Mutating a minibinder against Septicolysin

Target, Septicolysin: MKLAEALLLRRDLNNRLFQLRNEISSSVLVQEGDTLDRSITELFKEYDEINQQYSELVVAINRKNATASLADSALLLMEALEQREQLRRKHALLTQALDETKAAPRMGRNEIRLVRTIDTKTLTEQLNATAKQLRELDGKIQQTNWLVDL

Starting binder: SKFEEAAAEVLRAGRREYRRLRRAGRATEKAVLSLMAATLVRGGELYDKATGKLLTDDQLDEMRAMFFEAIEQ

The two are predicted to dock like this:
């Protein structure tokens, strides 16, 4: 199985656990005289089986991310994944900062004038550079995930 | 939608480049995956220019699936 396929399966198993949790929660009490299509025992058994599969997959993915390298790079996948998260956080910050400079009235508390401490051109340039770096790093991660076996 | 417009543009270009690789005998797994990555990077760039937003993880998954579907035809 490719690492990319394992990541998709992990997501599917997590969604299944969420669905089972909800089904169990709605099935622990029924109206007198009603029956379940599936017994509560069968529901808990499936939950335990899926939860074990999910846990094993999470461990396998984490071990692979710690040992495999990004394509054509000395970076480990785990390092590349954290760099992507760092870029995502910076992009979110720059987006919010730019939105605040555009949306705010030029008057603040007590009718005192608001002034910018950084211009919108600088924020826009940094936002665009960060978005480009993020897309390029993510492209490399995507390529690597499909080349690497779990 | 803006996502569909960006996807349509980059998949047409991606399919053309895939055919060039095939005709040259250079459509190796590494080359195709590099083209996939470049297609997603370009798709993200077009979407950002049109909307000011990054593609979400779900949109990237969808565009990647569309890429592989497009080159299989």
């Amino acid at each position: 199985m490719k690492l990319a396929e394992a990541l998709l399966l992990r997501r599917d198993l997590n969604n299944r656990l969420f669905q089972l949790r909800n089904e169990i929660s709605s099935s622990v009490l029924v109206q007198e005289g009603d029956t379940l299509d599936r017994s509560i025992t069968e529901l808990f058994k499936e939950y335990d089986e899926i939860n074990q599969q999910y846990s094993e997959l999470v461990v396998a993915i984490n071990r692979k991310n710690a040992t495999a390298s990004l394509a054509d790079s000395a970076l480990l996948l785990m390092e590349a994944l954290e760099q992507r998260e760092q870029l995502r956080r910076k992009h979110a910050l720059l987006t919010q900062a730019l939105d605040e400079t555009k949306a705010a009235p030029r008057m603040g508390r007590n009718e005192i004038r608001l002034v910018r401490t950084i211009d919108t051109k600088t924020l826009t340039e940094q936002l665009n550079a960060t978005a480009k770096q993020l897309r390029e790093l993510d492209g490399k991660i995507q390529q690597t995930n499909w080349l690497v076996d779990l | 939608s803006k996502f569909e417009e960006a996807a349509a543009e980059v998949l047409r270009a991606g399919r053309r480049e895939y055919r060039r690789l095939r005709r040259a005998g250079r459509a190796t797994e590494k080359a195709v995956l590099s083209l996939m990555a470049a297609t997603l990077v370009r798709g993200g760039e077009l979407y950002d220019k049109a909307t000011g937003k990054l593609l979400t993880d779900d949109q990237l998954d969808e565009m990647r699936a569309m890429f592989f579907e497009a080159i299989e035809q």

Every structure and binding effect described here is a computed prediction, and none has been measured.

Q: The starting binder is the first reference, the design to beat. How does V32->T/D48->E/D57->S compare?

A: It underperforms in silico. In binder helix 2, E48 keeps the salt bridge to target R135, and position 32 has no lasting contact before or after. In helix 3, serine replaces D57's salt bridge to target R88 with a glancing contact, a plausible cost that this round does not isolate.

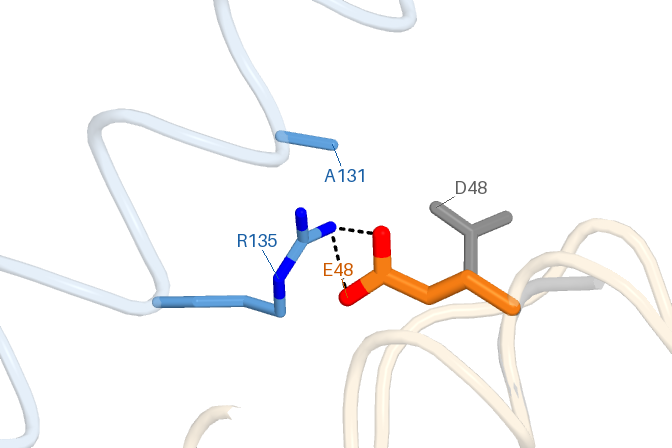
D48->E beside target A131 and R135, with the old side chain gray, the new one orange and target residues blue. Each close-up shows one of several predicted models, with close polar atoms joined by dashes; the text follows the consensus of the predictions, so the two can differ.

Q: What happens with E29->P/K30->R/D57->E?

A: The variant underperforms by a wide margin. In the reference, E29 rests against target L147, while K30 and D57 pair with target D72 and R88. No reliable pose emerges after mutation. Proline may disturb helix 2, but the other mutations, which keep their charge and change their reach, could also contribute.

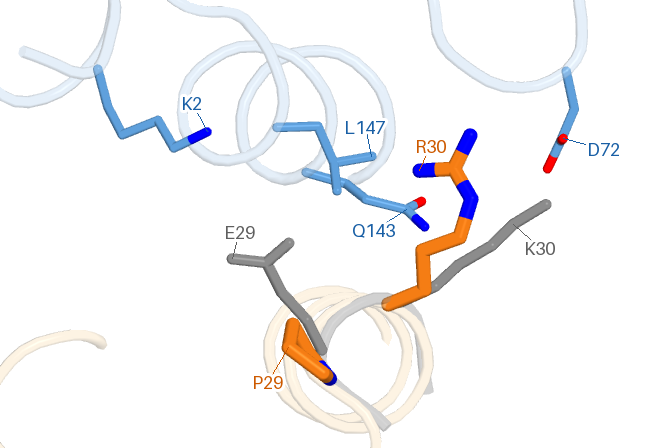
K30->R and E29->P with target K2, D72, Q143 and L147.

Q: How does M36->L/D61->S fare?

A: Far below the reference. Binder M36 originally lies against target Q142, and D61 forms a salt bridge with target R11. The variant cannot be placed with confidence, so the effects of a branched leucine and a missing negative charge cannot be separated.

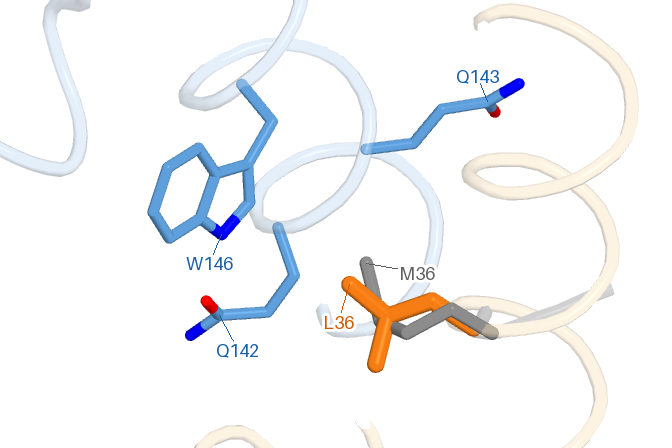
M36->L near target Q142, Q143 and W146.

Q: What does S34->G/V41->Y do in helix 2?

A: It underperforms in silico. Tyrosine keeps valine's contacts with target R135 and E136 and also reaches K132, while position 34 still only grazes target Q143. The contacts do not explain the decline, though glycine's flexibility may destabilize the helix.

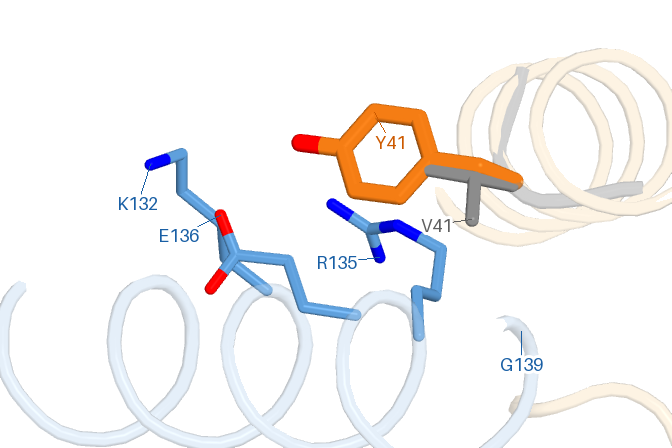
V41->Y among target K132, R135, E136 and G139.

Q: And V41->F/L54->K/D61->E?

A: This round underperforms heavily, leaving no dependable pose. V41 had rested on target R135 and E136, loop residue L54 on target H91 and A131, and D61 had paired with target R11. Lysine may be ill suited to a site that held a hydrophobic side chain, although the larger residues at 41 and 61 are also suspects.

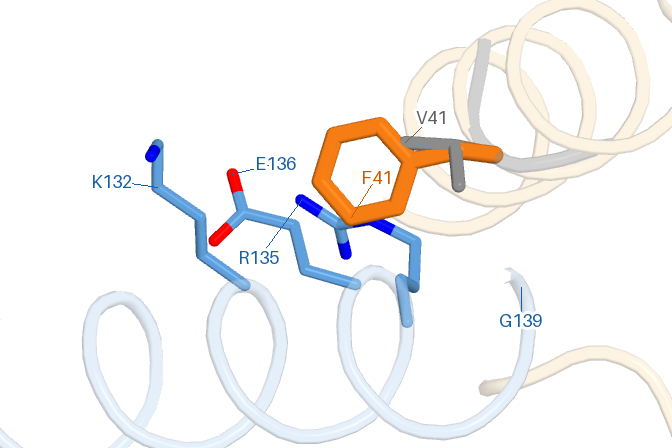
V41->F laid onto the reference pose, near target K132, R135 and E136.

Q: What follows from shortening two side chains with E29->D/L33->V?

A: The result is roughly level with the reference, which stays. D29 largely withdraws from target L147, while V33 keeps leucine's contacts with target W146 and L147 and adds Q143. Binder S34 gains a hydrogen bond to Q143, binder M36 shifts from target Q142 to W146, and K30 loses its bridge to target D72. Gains and losses seem to cancel.

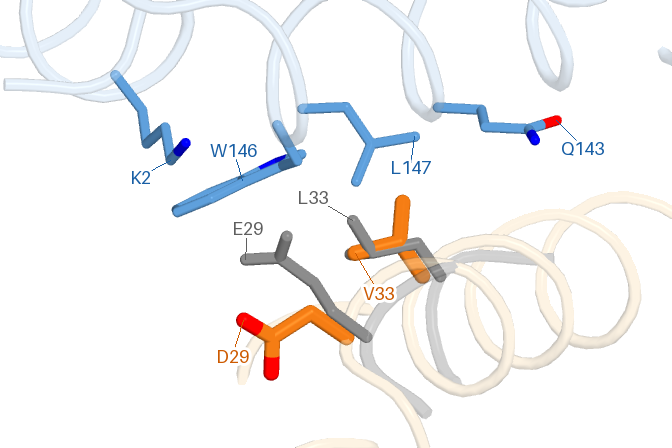
L33->V and E29->D with target Q143, W146 and L147.

Q: Where does D48->N/R64->E land?

A: About even in silico, and it is not kept. Previously D48 paired with target R135, and R64 hydrogen-bonded to target Q142 while lying against W146. Now the binder sits differently, with N48 on W146 and E64 close to the like-charged target D12. A tie in another pose does not show that the old contacts were dispensable.

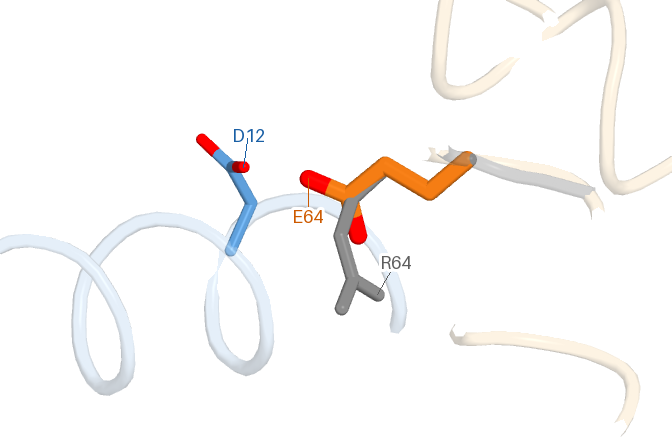
R64->E near target D12, with the old binder laid onto the new pose.

Q: What is the effect of A37->Q/L40->T?

A: The design underperforms severely and has no trustworthy placement. In the reference, A37 sits against target G139 and L40 brushes target Q142. Polar side chains may suit this close approach of helices poorly, and threonine favors a helix less than leucine does.

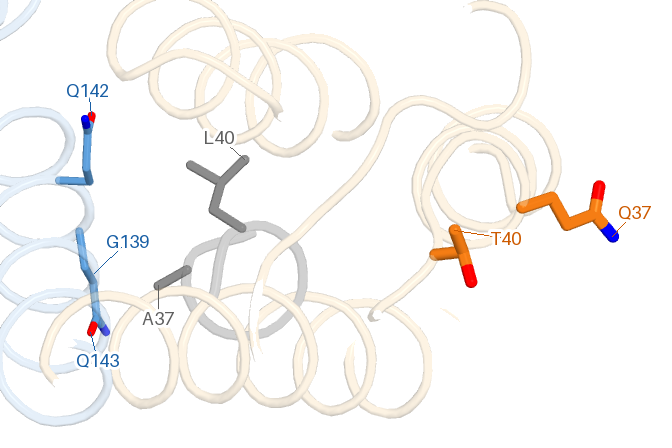
A37->Q and L40->T laid onto the reference pose, with target G139, Q142 and Q143.

Q: How about L54->K/L60->I/D61->P?

A: It falls far short, with no convincing pose. The mutations remove the leucine against target H91 and A131, reshape a light contact with target D138 and Q142, and delete the charge paired with target R11. Proline may also distort helix 3. L54->K has again come with a mutation at 61, so its own effect remains unknown.

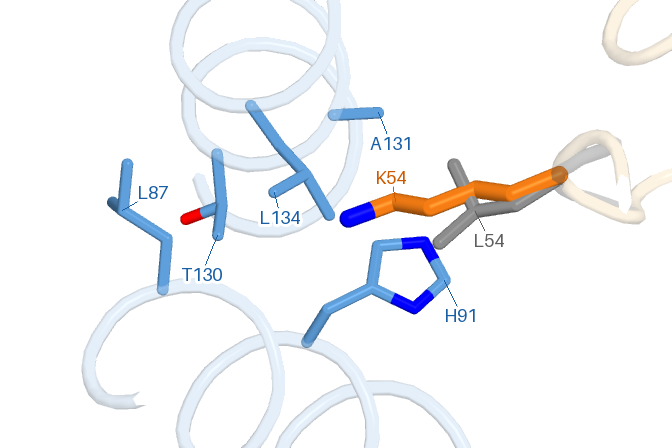
L54->K laid onto the reference pose, near target H91, A131 and L134.

Q: What comes of G14->A/S34->D/D57->E?

A: The reference outperforms it. Position 14, in helix 1, makes no lasting target contact either way. D34 turns a faint touch on target Q143 into a hydrogen bond but approaches the negative target D72, and E57 loses the bridge to target R88. These electrostatic costs may outweigh the new bond and the added packing of binder M36 and L40.

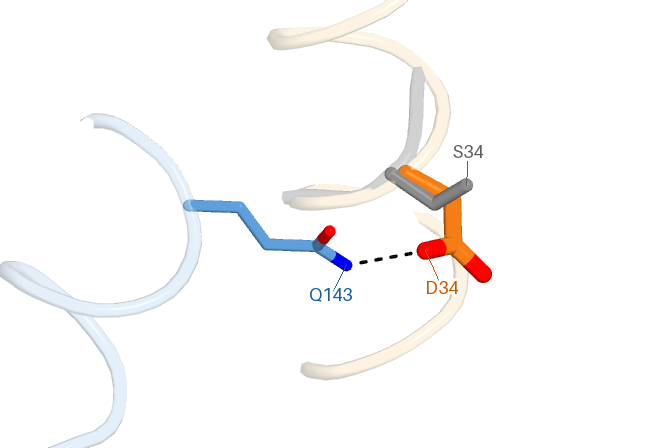
S34->D beside target Q143.

Q: How does S34->P/D57->E/R64->S compare?

A: It outperforms by a large margin in silico and becomes the reference. S64 keeps arginine's hydrogen bond to target Q142 and its contact with W146, and adds a hydrogen bond to that tryptophan. E57 pairs with target R84 instead of R88, while P34 only skims target Q143, as serine did.

Binder M36 and A37 gain contact with Q143, and L40 with Q142, although K30, L33 and V41 lose target D72, W146 and E136, respectively. The small serine may let the helices settle closer, but no single mutation can take the credit.

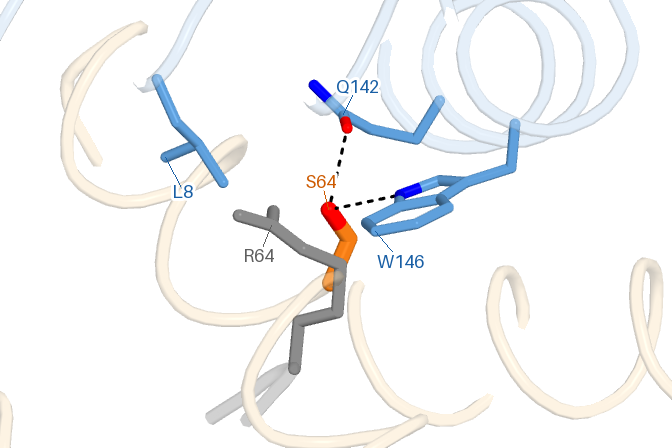
R64->S with target L8, Q142 and W146.

Q: From this new reference, what does D61->H/F68->L do?

A: It underperforms sharply, and its pose is uncertain. In the reference, D61 now lies against target L7 and L8 and hydrogen-bonds to Q142, while F68 rests on target W146. Histidine may not fit aspartate's site, and leucine gives up an aromatic contact.

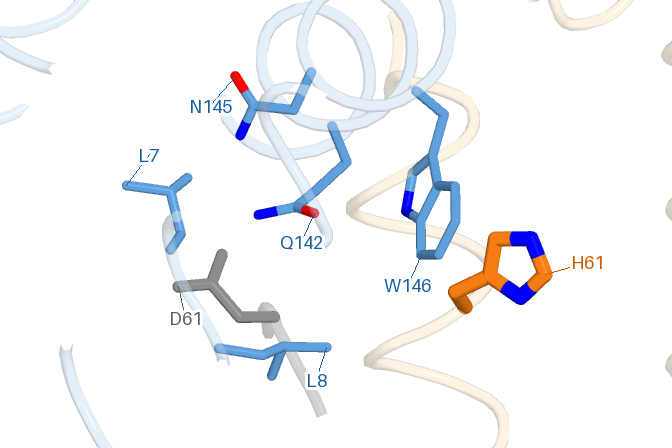
D61->H laid onto the reference pose, among target L7, L8, Q142 and W146.

Q: What about enlarging helix 3 side chains with E57->W/D58->W/A65->M?

A: The variant trails far behind, without a credible pose. Tryptophan cannot reproduce E57's salt bridge to target R84, and bulk replaces both D58 beside target R11 and A65 against target W146. Crowding and lost charge are both reasonable explanations.

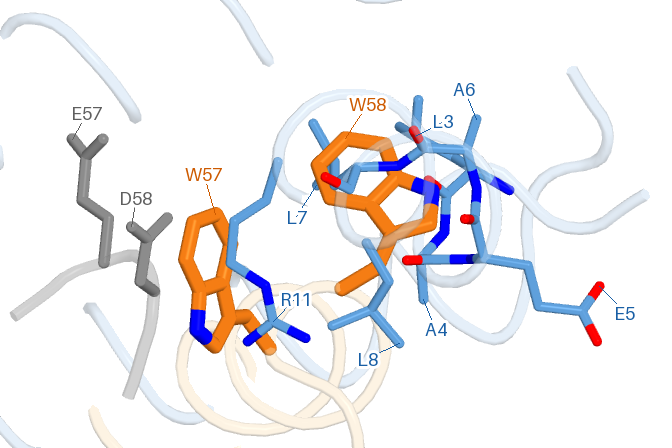
E57->W and D58->W laid onto the reference pose, near target L7, L8 and R11.

Q: How does A27->D/A65->V turn out?

A: It greatly underperforms and cannot be positioned reliably. Loop residue A27 has no persistent target contact, whereas A65 meets target W146. Together with the previous round, this suggests little room at 65, though neither round isolates that position.

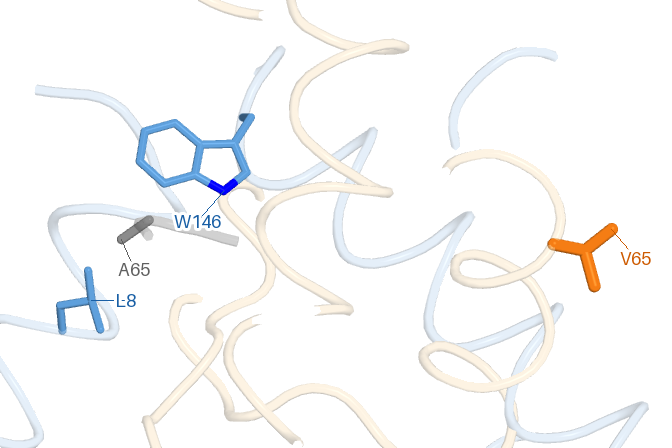
A65->V laid onto the reference pose, with target L8 and W146.

Q: What results from P34->S/A37->Y/D58->W?

A: A near tie, so the reference stands. Y37 keeps alanine's contacts with target G139 and Q143 and extends to E136 and K140. W58 stays on target R11, and S34 remains marginal at Q143. Binder L33 and M36 gain contacts while D61 and A65 lose some. Bulk at 37 or 58 can evidently be tolerated, so size alone there is a doubtful explanation for the earlier losses.

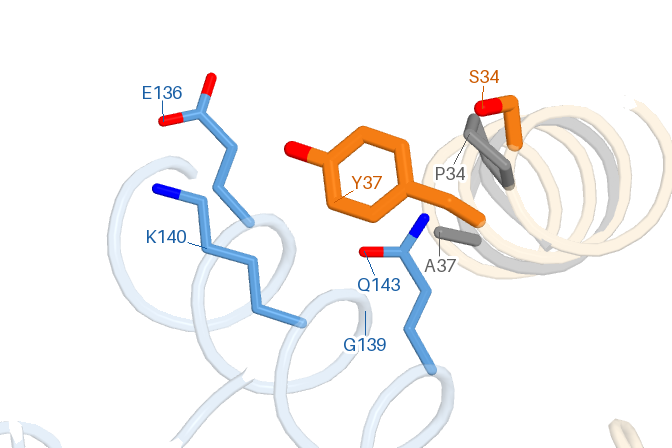
A37->Y and P34->S with target E136, G139, K140 and Q143.

Q: Where does L54->Y/L60->F/D61->M stand?

A: It underperforms markedly, far below the reference. Y54 leaves target H91 and hydrogen-bonds to target D138 and the backbone of L134 and R135. F60 stays on target D138 and Q142. M61 still meets target L7 and L8 but loses the hydrogen bond to Q142, and binder L55 loses its backbone bond to target R88. These polar losses may matter more than the new contacts.

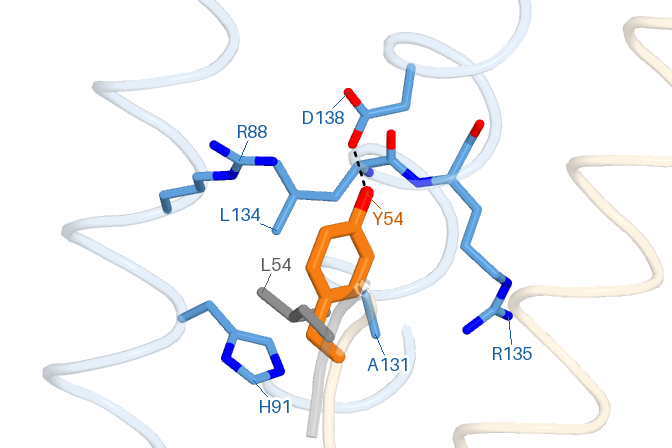
L54->Y among target H91, L134, R135 and D138.

Q: What happens with P34->D/E57->S?

A: It outperforms the reference in silico and replaces it. D34 hydrogen-bonds to target Q143, which proline hardly reached, and S57 trades the salt bridge with target R84 for hydrogen bonds to both R84 and R88. Binder K30 regains target D72, and L33 adds a backbone bond to Q143, while L55 loses its own to R88. D34 and S57 each appeared in an earlier losing round, so their value seems to depend on the surrounding sequence.

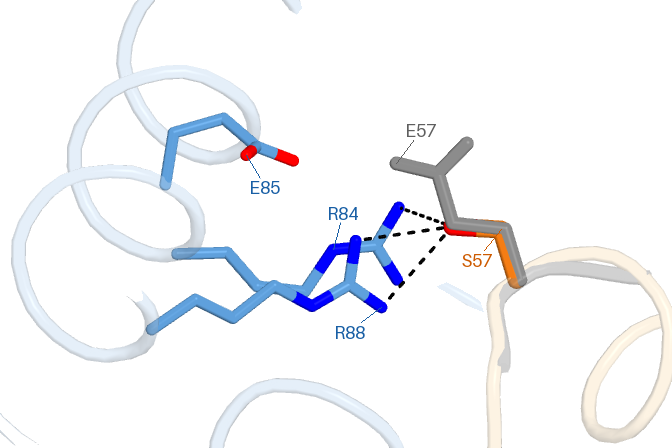
E57->S beside target R84, E85 and R88.

The best design overall carries S34->D/D57->S/R64->S and far outperforms the start in silico, with a confidently predicted interface: SKFEEAAAEVLRAGRREYRRLRRAGRATEKAVLDLMAATLVRGGELYDKATGKLLTSDQLDEMSAMFFEAIEQ

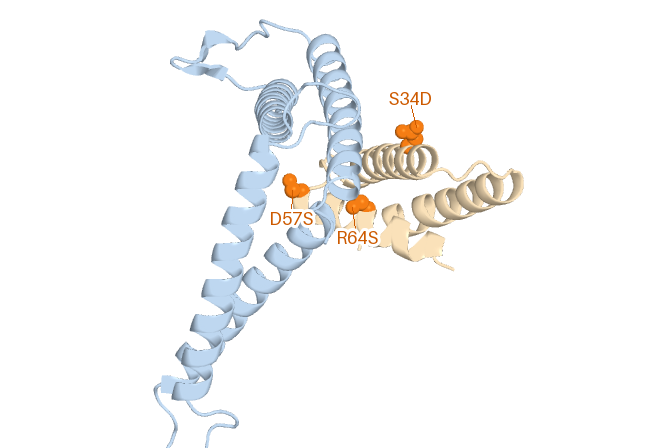
The final complex, with the target pale blue, the binder pale orange and side chains that differ from the start as orange spheres.

The predictions favor a binder whose helices 2 and 3 close around target Q142, Q143 and W146. Hydrophobic binder residues L33, M36, A37, L40, L60, A65 and F68 pack along that target helix, and L54 covers target H91, A131 and L134. Short polar side chains supply the hydrogen bonds: binder D34 to Q143, S57 to R84 and R88, D61 to Q142, and S64 to Q142 and W146. Around them, binder K30, D48 and E62 complement the charges of target D72, R135 and R11.

The predictions argue against replacing binder D61 or L54 and against enlarging A65, since every variant that does so falls far behind, though always with other mutations present. Positions 37 and 58 can accept aromatic bulk, but together show no clear predicted gain.